Variants of a minibinder against zeta toxin

A glutamate surrounded by arginines marks this site on zeta toxin from Burkholderiaceae. All structures and binding effects here are computed predictions, and none is a laboratory measurement.

Target sequence: MIDVSAPLMSHNHLYRHVRDVVGVRGLAVVGVGRAGERGFQMLYRFADACDRLEACGINVIFVYPKESVRHVFDAASIRAARYRQKECLFLDEGGRFFRKPIHTKSLRAIYLDNGMQPNATTDVTLLDETWDELLRAFFAKIIGRCLH

Starting binder, 83 residues: GRLVEVSRYDFGVFAYRMAELDPSFVDAMDLFDDDPEEEDSDVVRISLSAFEVFKREFERAGAGDPEARLRFERMRAQVEAQQ

In silico complex, binder last:
Amino acid sequence: MIDVSAPLMSHNHLYRHVRDVVGVRGLAVVGVGRAGERGFQMLYRFADACDRLEACGINVIFVYPKESVRHVFDAASIRAARYRQKECLFLDEGGRFFRKPIHTKSLRAIYLDNGMQPNATTDVTLLDETWDELLRAFFAKIIGRCLH
Amino acid sequence: GRLVEVSRYDFGVFAYRMAELDPSFVDAMDLFDDDPEEEDSDVVRISLSAFEVFKREFERAGAGDPEARLRFERMRAQVEAQQ
């Protein structure tokens, strides 16, 4: 599913690993295939969802393919990440973090528990008009697990 | 035409501030959610009707926030220069 030993490059140009970003109750990883304008929307579109997950001890990161440099390093993306005061935008520069590639216009959301073990996953196509609802449902499912 | 261009920086920061100030703001993003051909562009292309929705949401929820106000005013000037 993912290689937790693969490095990711943060919006601060620092290499990080999953162990550096996992929360006390786990990590939500959203892999974003090449997505055009929707790729820029992740931080602000899901800001409230990220806040709810983080309140539960689940950190959230968005991981972009190496081709999508601007989604991570555009000035607006960096500014939005600084408002969150967390490293939450990452580039899979080496292309080895996801064992199966994420297709263009697709998302792959993965919940890792606090031991960094995959616990739930979903694939969503951005061509599906319900894509936002599907991803939010996945986040709600994770939160429900952590409350019980 | 019906599309105008605004700075990606101004729009991205505006949208982030608005979504934080009013979580329902993201519903207006569906008006904007058409996928542009290139993600490398420094501008965001929006319809005038979508911009009027953003203006209305700004006036409702964002006018008291200095960053949202600055970004909105810059976008408004950019739109006016194209009309």

That glutamate, target Glu37, pairs with binder Arg8. The binder's first two helices lie against target Tyr44, and an acidic binder loop runs past target Arg34 and Arg70. Each trial alters the working design, the best so far, and is compared with it.

Trial 1. Arg17→Met/Ser41→Glu scores below the working design. Binder Arg17 has no lasting contact, while Ser41 hydrogen-bonds through its backbone to target Arg70. The variant cannot be placed reliably on the target, so the cause stays open.

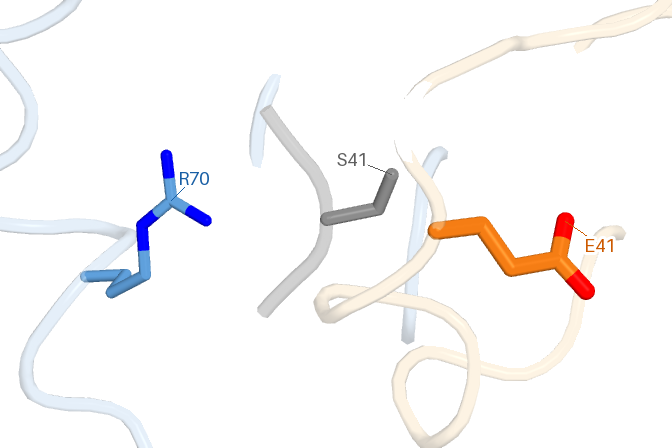
Ser41→Glu on the earlier pose near target Arg70, with the old side chain gray, the new one orange and target residues blue. Dashes in these pictures mark polar contacts in a single prediction; the discussion ignores those that don't recur across predictions.

Trial 2. Arg8→Ala/Tyr9→Val also scores below. Binder Arg8 normally pairs with target Glu37 and leans on Phe40, and binder Tyr9 covers target Ala75 and Ala76. Shorter side chains probably cannot reach these partners, though the variant's placement is uncertain.

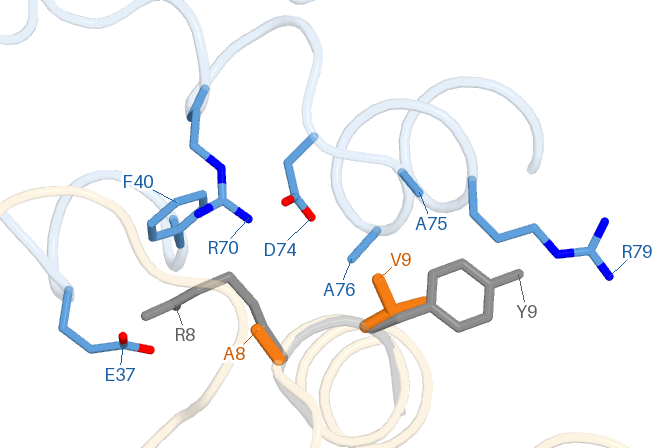
Arg8→Ala/Tyr9→Val on the earlier pose, with target Glu37, Phe40, Ala75 and Ala76.

Trial 3. Tyr16→Gly scores about level and is not kept. The binder's tyrosine rests against target Leu43, Tyr44, Ala80 and Tyr83, whereas glycine only grazes Tyr44. The ring apparently contributes less than its contacts suggest.

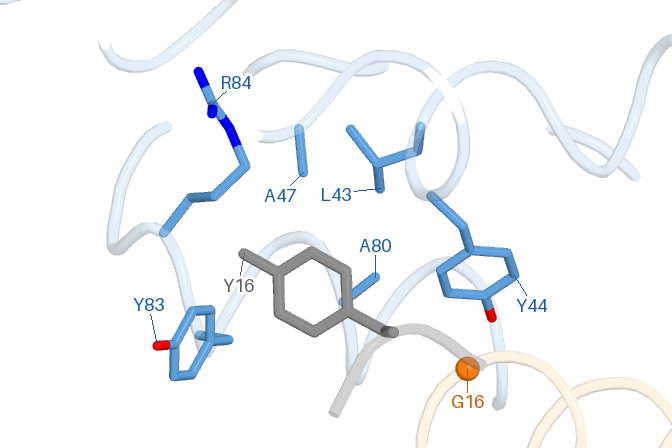
Tyr16→Gly beside target Leu43, Tyr44, Ala80 and Tyr83.

Trial 4. With Ala15→Gln/Arg17→Trp/Asp33→Glu/Glu39→Trp, the binder falls below the working design. Binder Glu39 forms a salt bridge with target Arg34 and hydrogen bonds to Ser68 and the Gly36 backbone. Losing that carboxylate may be costly, as may enlarging binder Ala15 against target Tyr44, but no dependable model of the complex emerges.

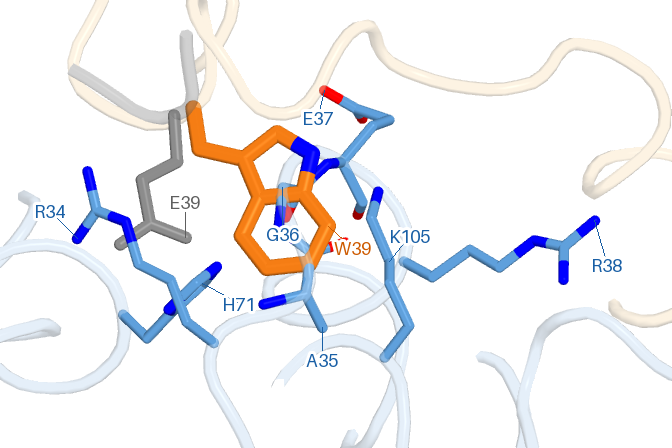
Glu39→Trp on the earlier pose, among target Arg34, Gly36 and His71.

Trial 5. Phe11→Asp/Glu39→Asp/Asp40→Glu/Glu67→Arg scores below too. The swaps resize the binder's acids beside target Arg34 and Arg70, put a charge near target Tyr44, and reverse the charge that pairs with target Arg79. Any could matter, and the new contacts are unresolved.

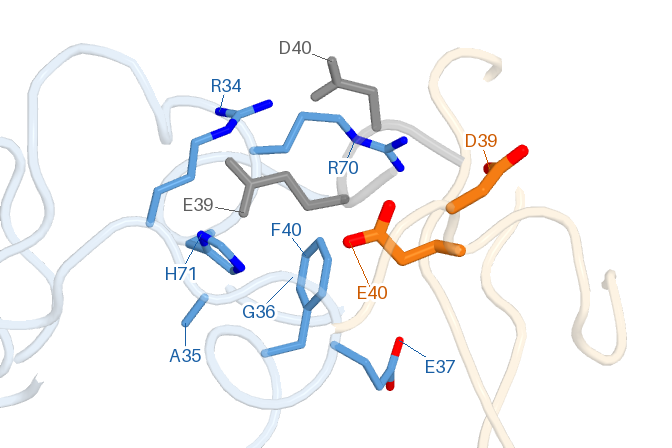
Glu39→Asp/Asp40→Glu on the earlier pose, with target Arg34, Arg70 and His71.

Trial 6. Val13→His/Asp40→Asn scores far above and becomes the working design. Binder residue 13 shifts from target Arg79 to Ala75. Where binder Asp40 bonds through its backbone to target Arg70, Asn40 bonds to the backbone of target Glu67, plausibly because an amide can donate a hydrogen bond and a carboxylate cannot. Binder Asp30 and Asp33 also gain salt bridges to target Arg38 and Lys105, respectively. This trial alone cannot divide the credit.

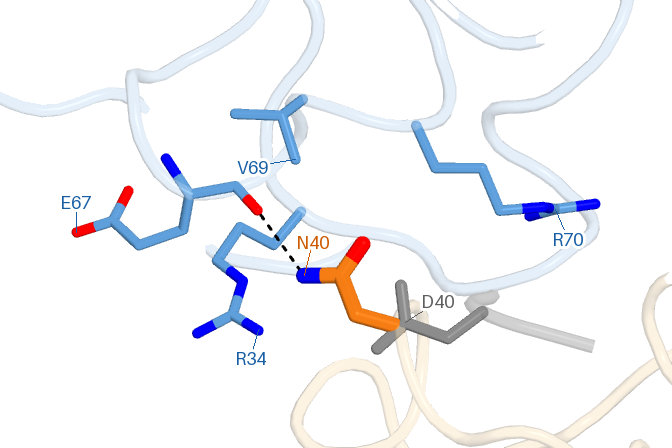
Asp40→Asn near target Arg34, Glu67, Val69 and Arg70.

Trial 7. Met29→Trp lands below the new working design. Methionine touches target Glu37; tryptophan hydrogen-bonds to it and also reaches Phe40 and Gln41. However, binder Phe32 leaves target Arg38 and binder Val44 leaves target Glu37, so the bulky ring may unsettle its neighbours.

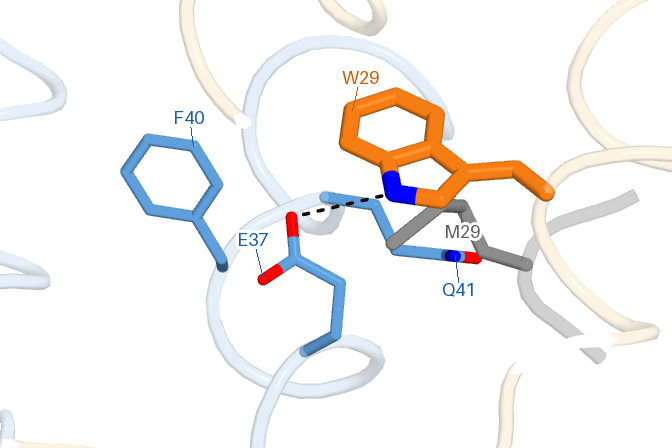
Met29→Trp against target Glu37, Phe40 and Gln41.

Trial 8. Glu20→Asn scores below. The binder's glutamate only brushes target Arg79 and Tyr83, and asparagine holds no contact, so local contacts explain little. The loss of the salt bridge between binder Asp30 and target Arg38 may reflect an indirect effect.

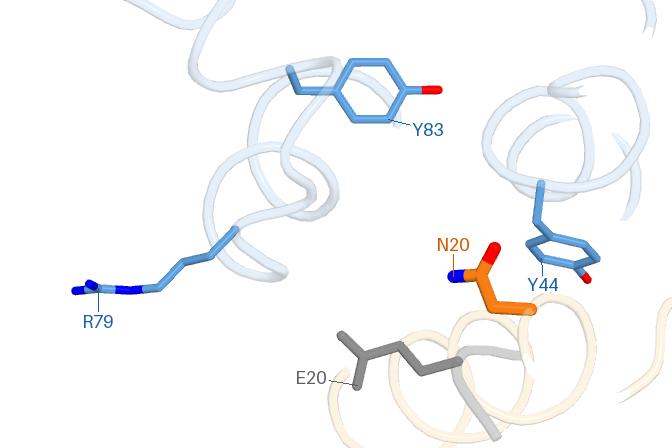
Glu20→Asn with target Tyr44, Arg79 and Tyr83.

Trial 9. Phe32→Leu comes out roughly even, and phenylalanine stays. Leucine keeps the contact with target Glu37 but gives up Arg38, suggesting that this binder position does not need an aromatic ring.

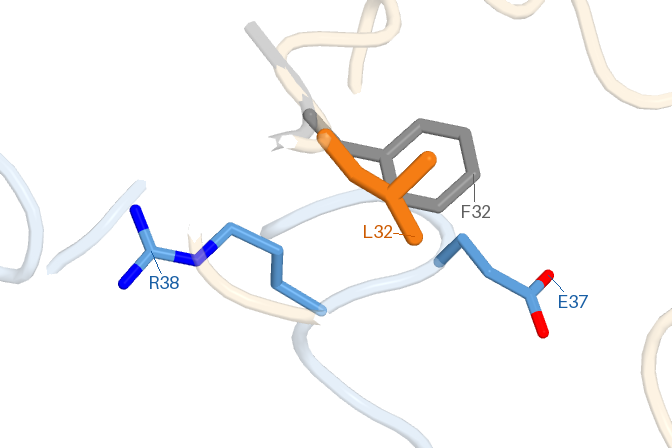
Phe32→Leu beside target Glu37 and Arg38.

Trial 10. Asn40→Lys drops far below the working design. The hydrogen bond to the target's Glu67 backbone disappears, and lysine merely skims target Arg34 and Arg70. The lost bond is a likely cause, perhaps compounded by a positive charge near arginines.

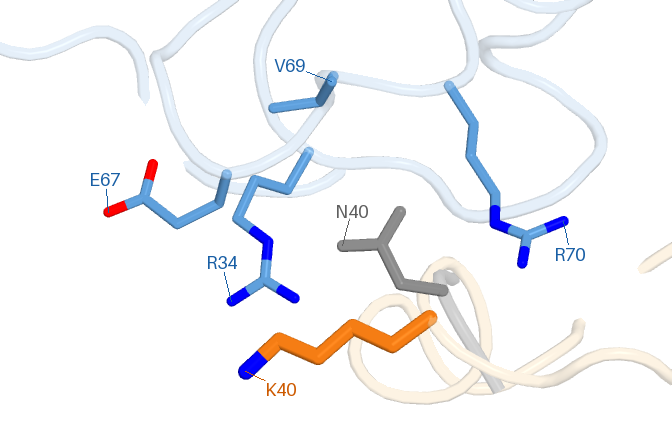
Asn40→Lys near target Arg34, Glu67 and Arg70.

Trial 11. Asn40→Ser likewise scores far below. Serine hardly reaches target Arg70 and misses the Glu67 backbone. Since it is neutral, charge alone cannot explain the preference at this position; the reach of asparagine's amide seems to matter.

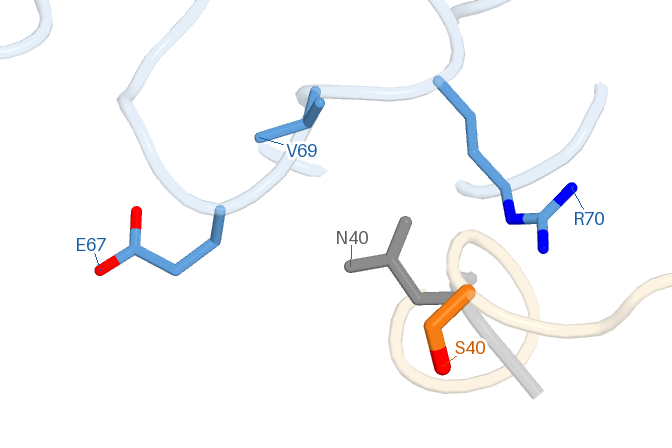
Asn40→Ser with target Glu67, Val69 and Arg70.

Trial 12. Tyr16→Met/Asn40→Asp puts the binder far below the working design. Methionine keeps the contacts with target Tyr44 and Ala80, trading Arg79 for Ile78. Aspartate loses the bond to target Glu67, and binder Glu37 loses its salt bridge to target Arg34. Trials 10 and 11 make residue 40 the likelier cause, though it is not isolated here.

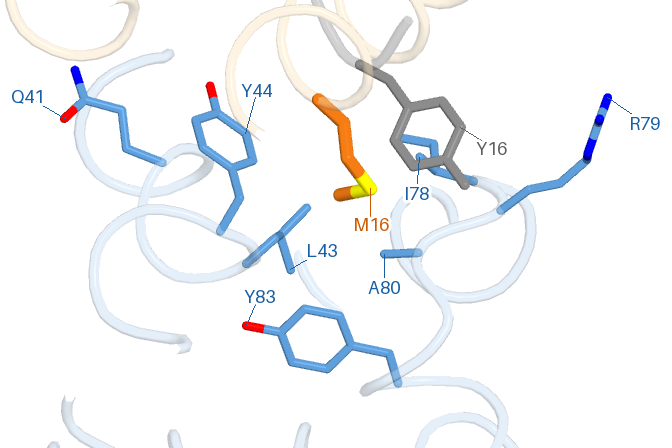
Tyr16→Met among target Tyr44, Ile78, Arg79 and Ala80.

Trial 13. Arg8→Glu/Ala15→Asn/Met29→Gln/Glu37→Tyr scores far below. The swaps remove the binder's salt-bridge partners for target Glu37 and Arg34, and binder Glu8 would face a like charge in target Glu37. An electrostatic penalty is plausible, but there is no trustworthy structure to check it against.

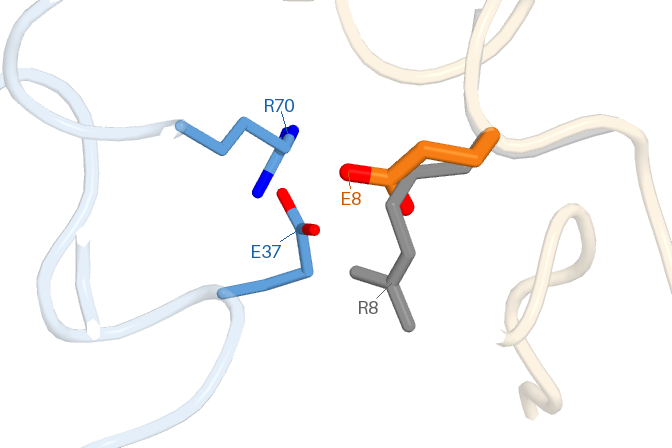
Arg8→Glu on the earlier pose, with target Glu37 and Arg70.

Trial 14. Ala19→Leu/Asp27→Ser/Glu37→Asn/Glu39→Asp comes in below. Binder Leu19 still meets target Tyr44, and binder Asp39 hydrogen-bonds to target Ala35, Gly36, Ser68 and His71. Yet binder residue 27 loses its salt bridge to target Arg45, and binder residues 37 and 39 lose theirs to target Arg34. The added hydrogen bonds apparently do not compensate.

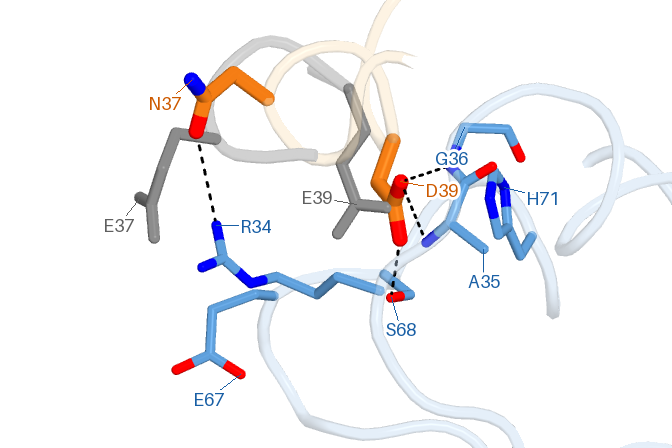
Glu37→Asn/Glu39→Asp near target Arg34, Gly36, Ser68 and His71.

Trial 15. Gly12→Arg scores far above and is carried forward. Glycine scarcely meets target Phe40 and Ala76. Arginine lies against target Phe40, forms salt bridges with Glu37 and Asp74, and hydrogen-bonds to His71. A long, positive side chain seems to fill a gap between the target's acids, outweighing the nearby like charge of target Arg70.

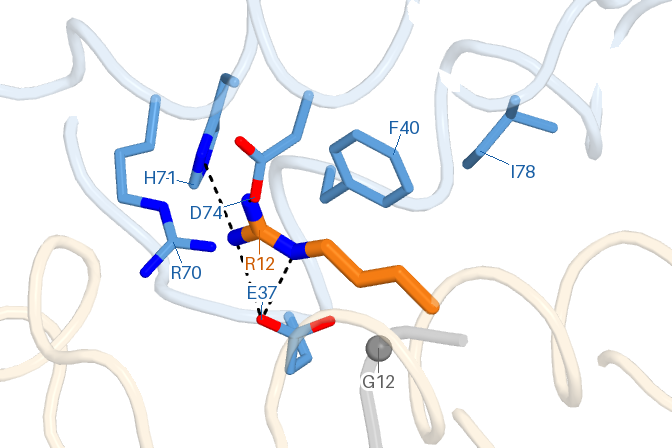
Gly12→Arg among target Glu37, Phe40, Arg70, His71 and Asp74.

Trial 16. Arg8→Val/Asp30→Leu/Asp33→Pro/Glu39→Ser falls far below the working design. These binder positions give up salt bridges to target Glu37, Arg38, Arg45, Lys105 and Arg34. Binder Leu30 and Pro33 make backbone hydrogen bonds instead, while Val8 and Ser39 are nearly out of contact. The combined loss of charge pairing probably explains the fall.

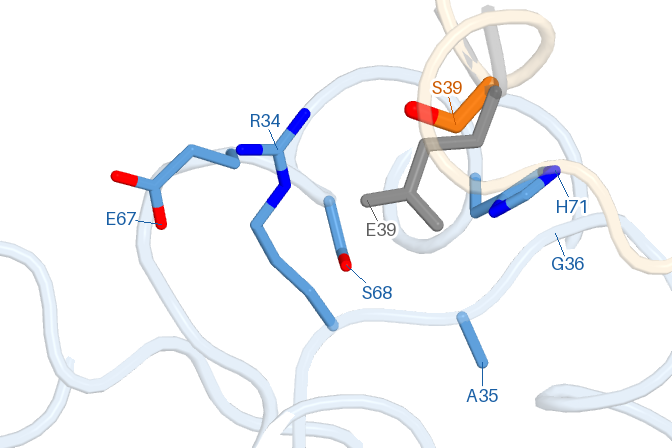
Glu39→Ser with target Arg34, Gly36, Ser68 and His71.

Trial 17. His13→Val/Tyr16→Gly/Met29→Trp/Phe32→Ile scores above the working design and replaces it. Binder Val13 and Ile32 preserve contacts with target Ile78 and Glu37, while Gly16 sheds most of the tyrosine's packing. Binder Trp29 hydrogen-bonds to target Glu37 and spreads over Phe40, Gln41 and Tyr44, and binder Tyr9 gains a bond to target Ser77. Tryptophan alone scores below in trial 7, so smaller neighbours may give it room here, but no swap is isolated.

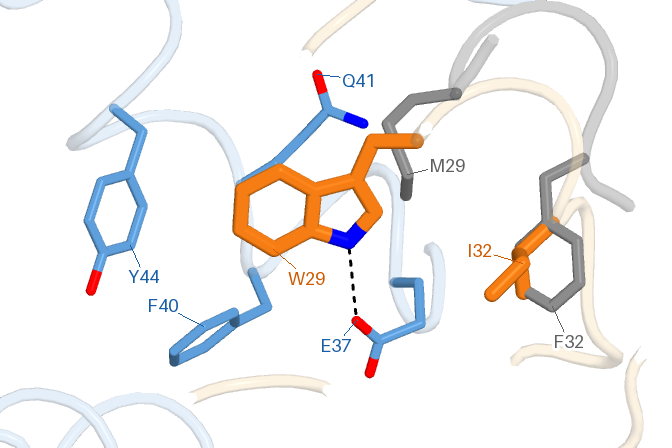
Met29→Trp/Phe32→Ile against target Glu37, Phe40, Gln41 and Tyr44.

The best design overall is that of trial 17, which scores far above the start and has a confidently predicted interface. It carries Gly12→Arg/Tyr16→Gly/Met29→Trp/Phe32→Ile/Asp40→Asn, with residue 13 back at valine.

Final sequence: GRLVEVSRYDFRVFAGRMAELDPSFVDAWDLIDDDPEEENSDVVRISLSAFEVFKREFERAGAGDPEARLRFERMRAQVEAQQ

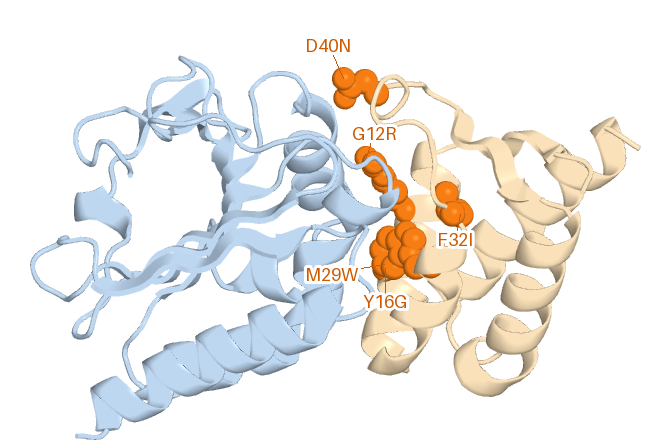
The final complex, with the target pale blue, the binder pale orange and side chains that differ from the start as orange spheres.

Against this target, the predictions most clearly favor arginine at binder position 12, spanning target Glu37 and Asp74, and asparagine at binder position 40, bonding to the target backbone at Glu67. They also favor keeping binder Arg8 and the acids at 30, 33, 37 and 39, which face the target's arginines and Lys105, although that evidence comes from combined swaps.

Packing positions look more tolerant: binder residue 16 can lose its ring, 32 accepts an aliphatic side chain, and tryptophan at 29 is favored only alongside other changes. The predictions argue against lysine, serine or aspartate at binder position 40, asparagine at 20, and trading salt bridges for neutral contacts.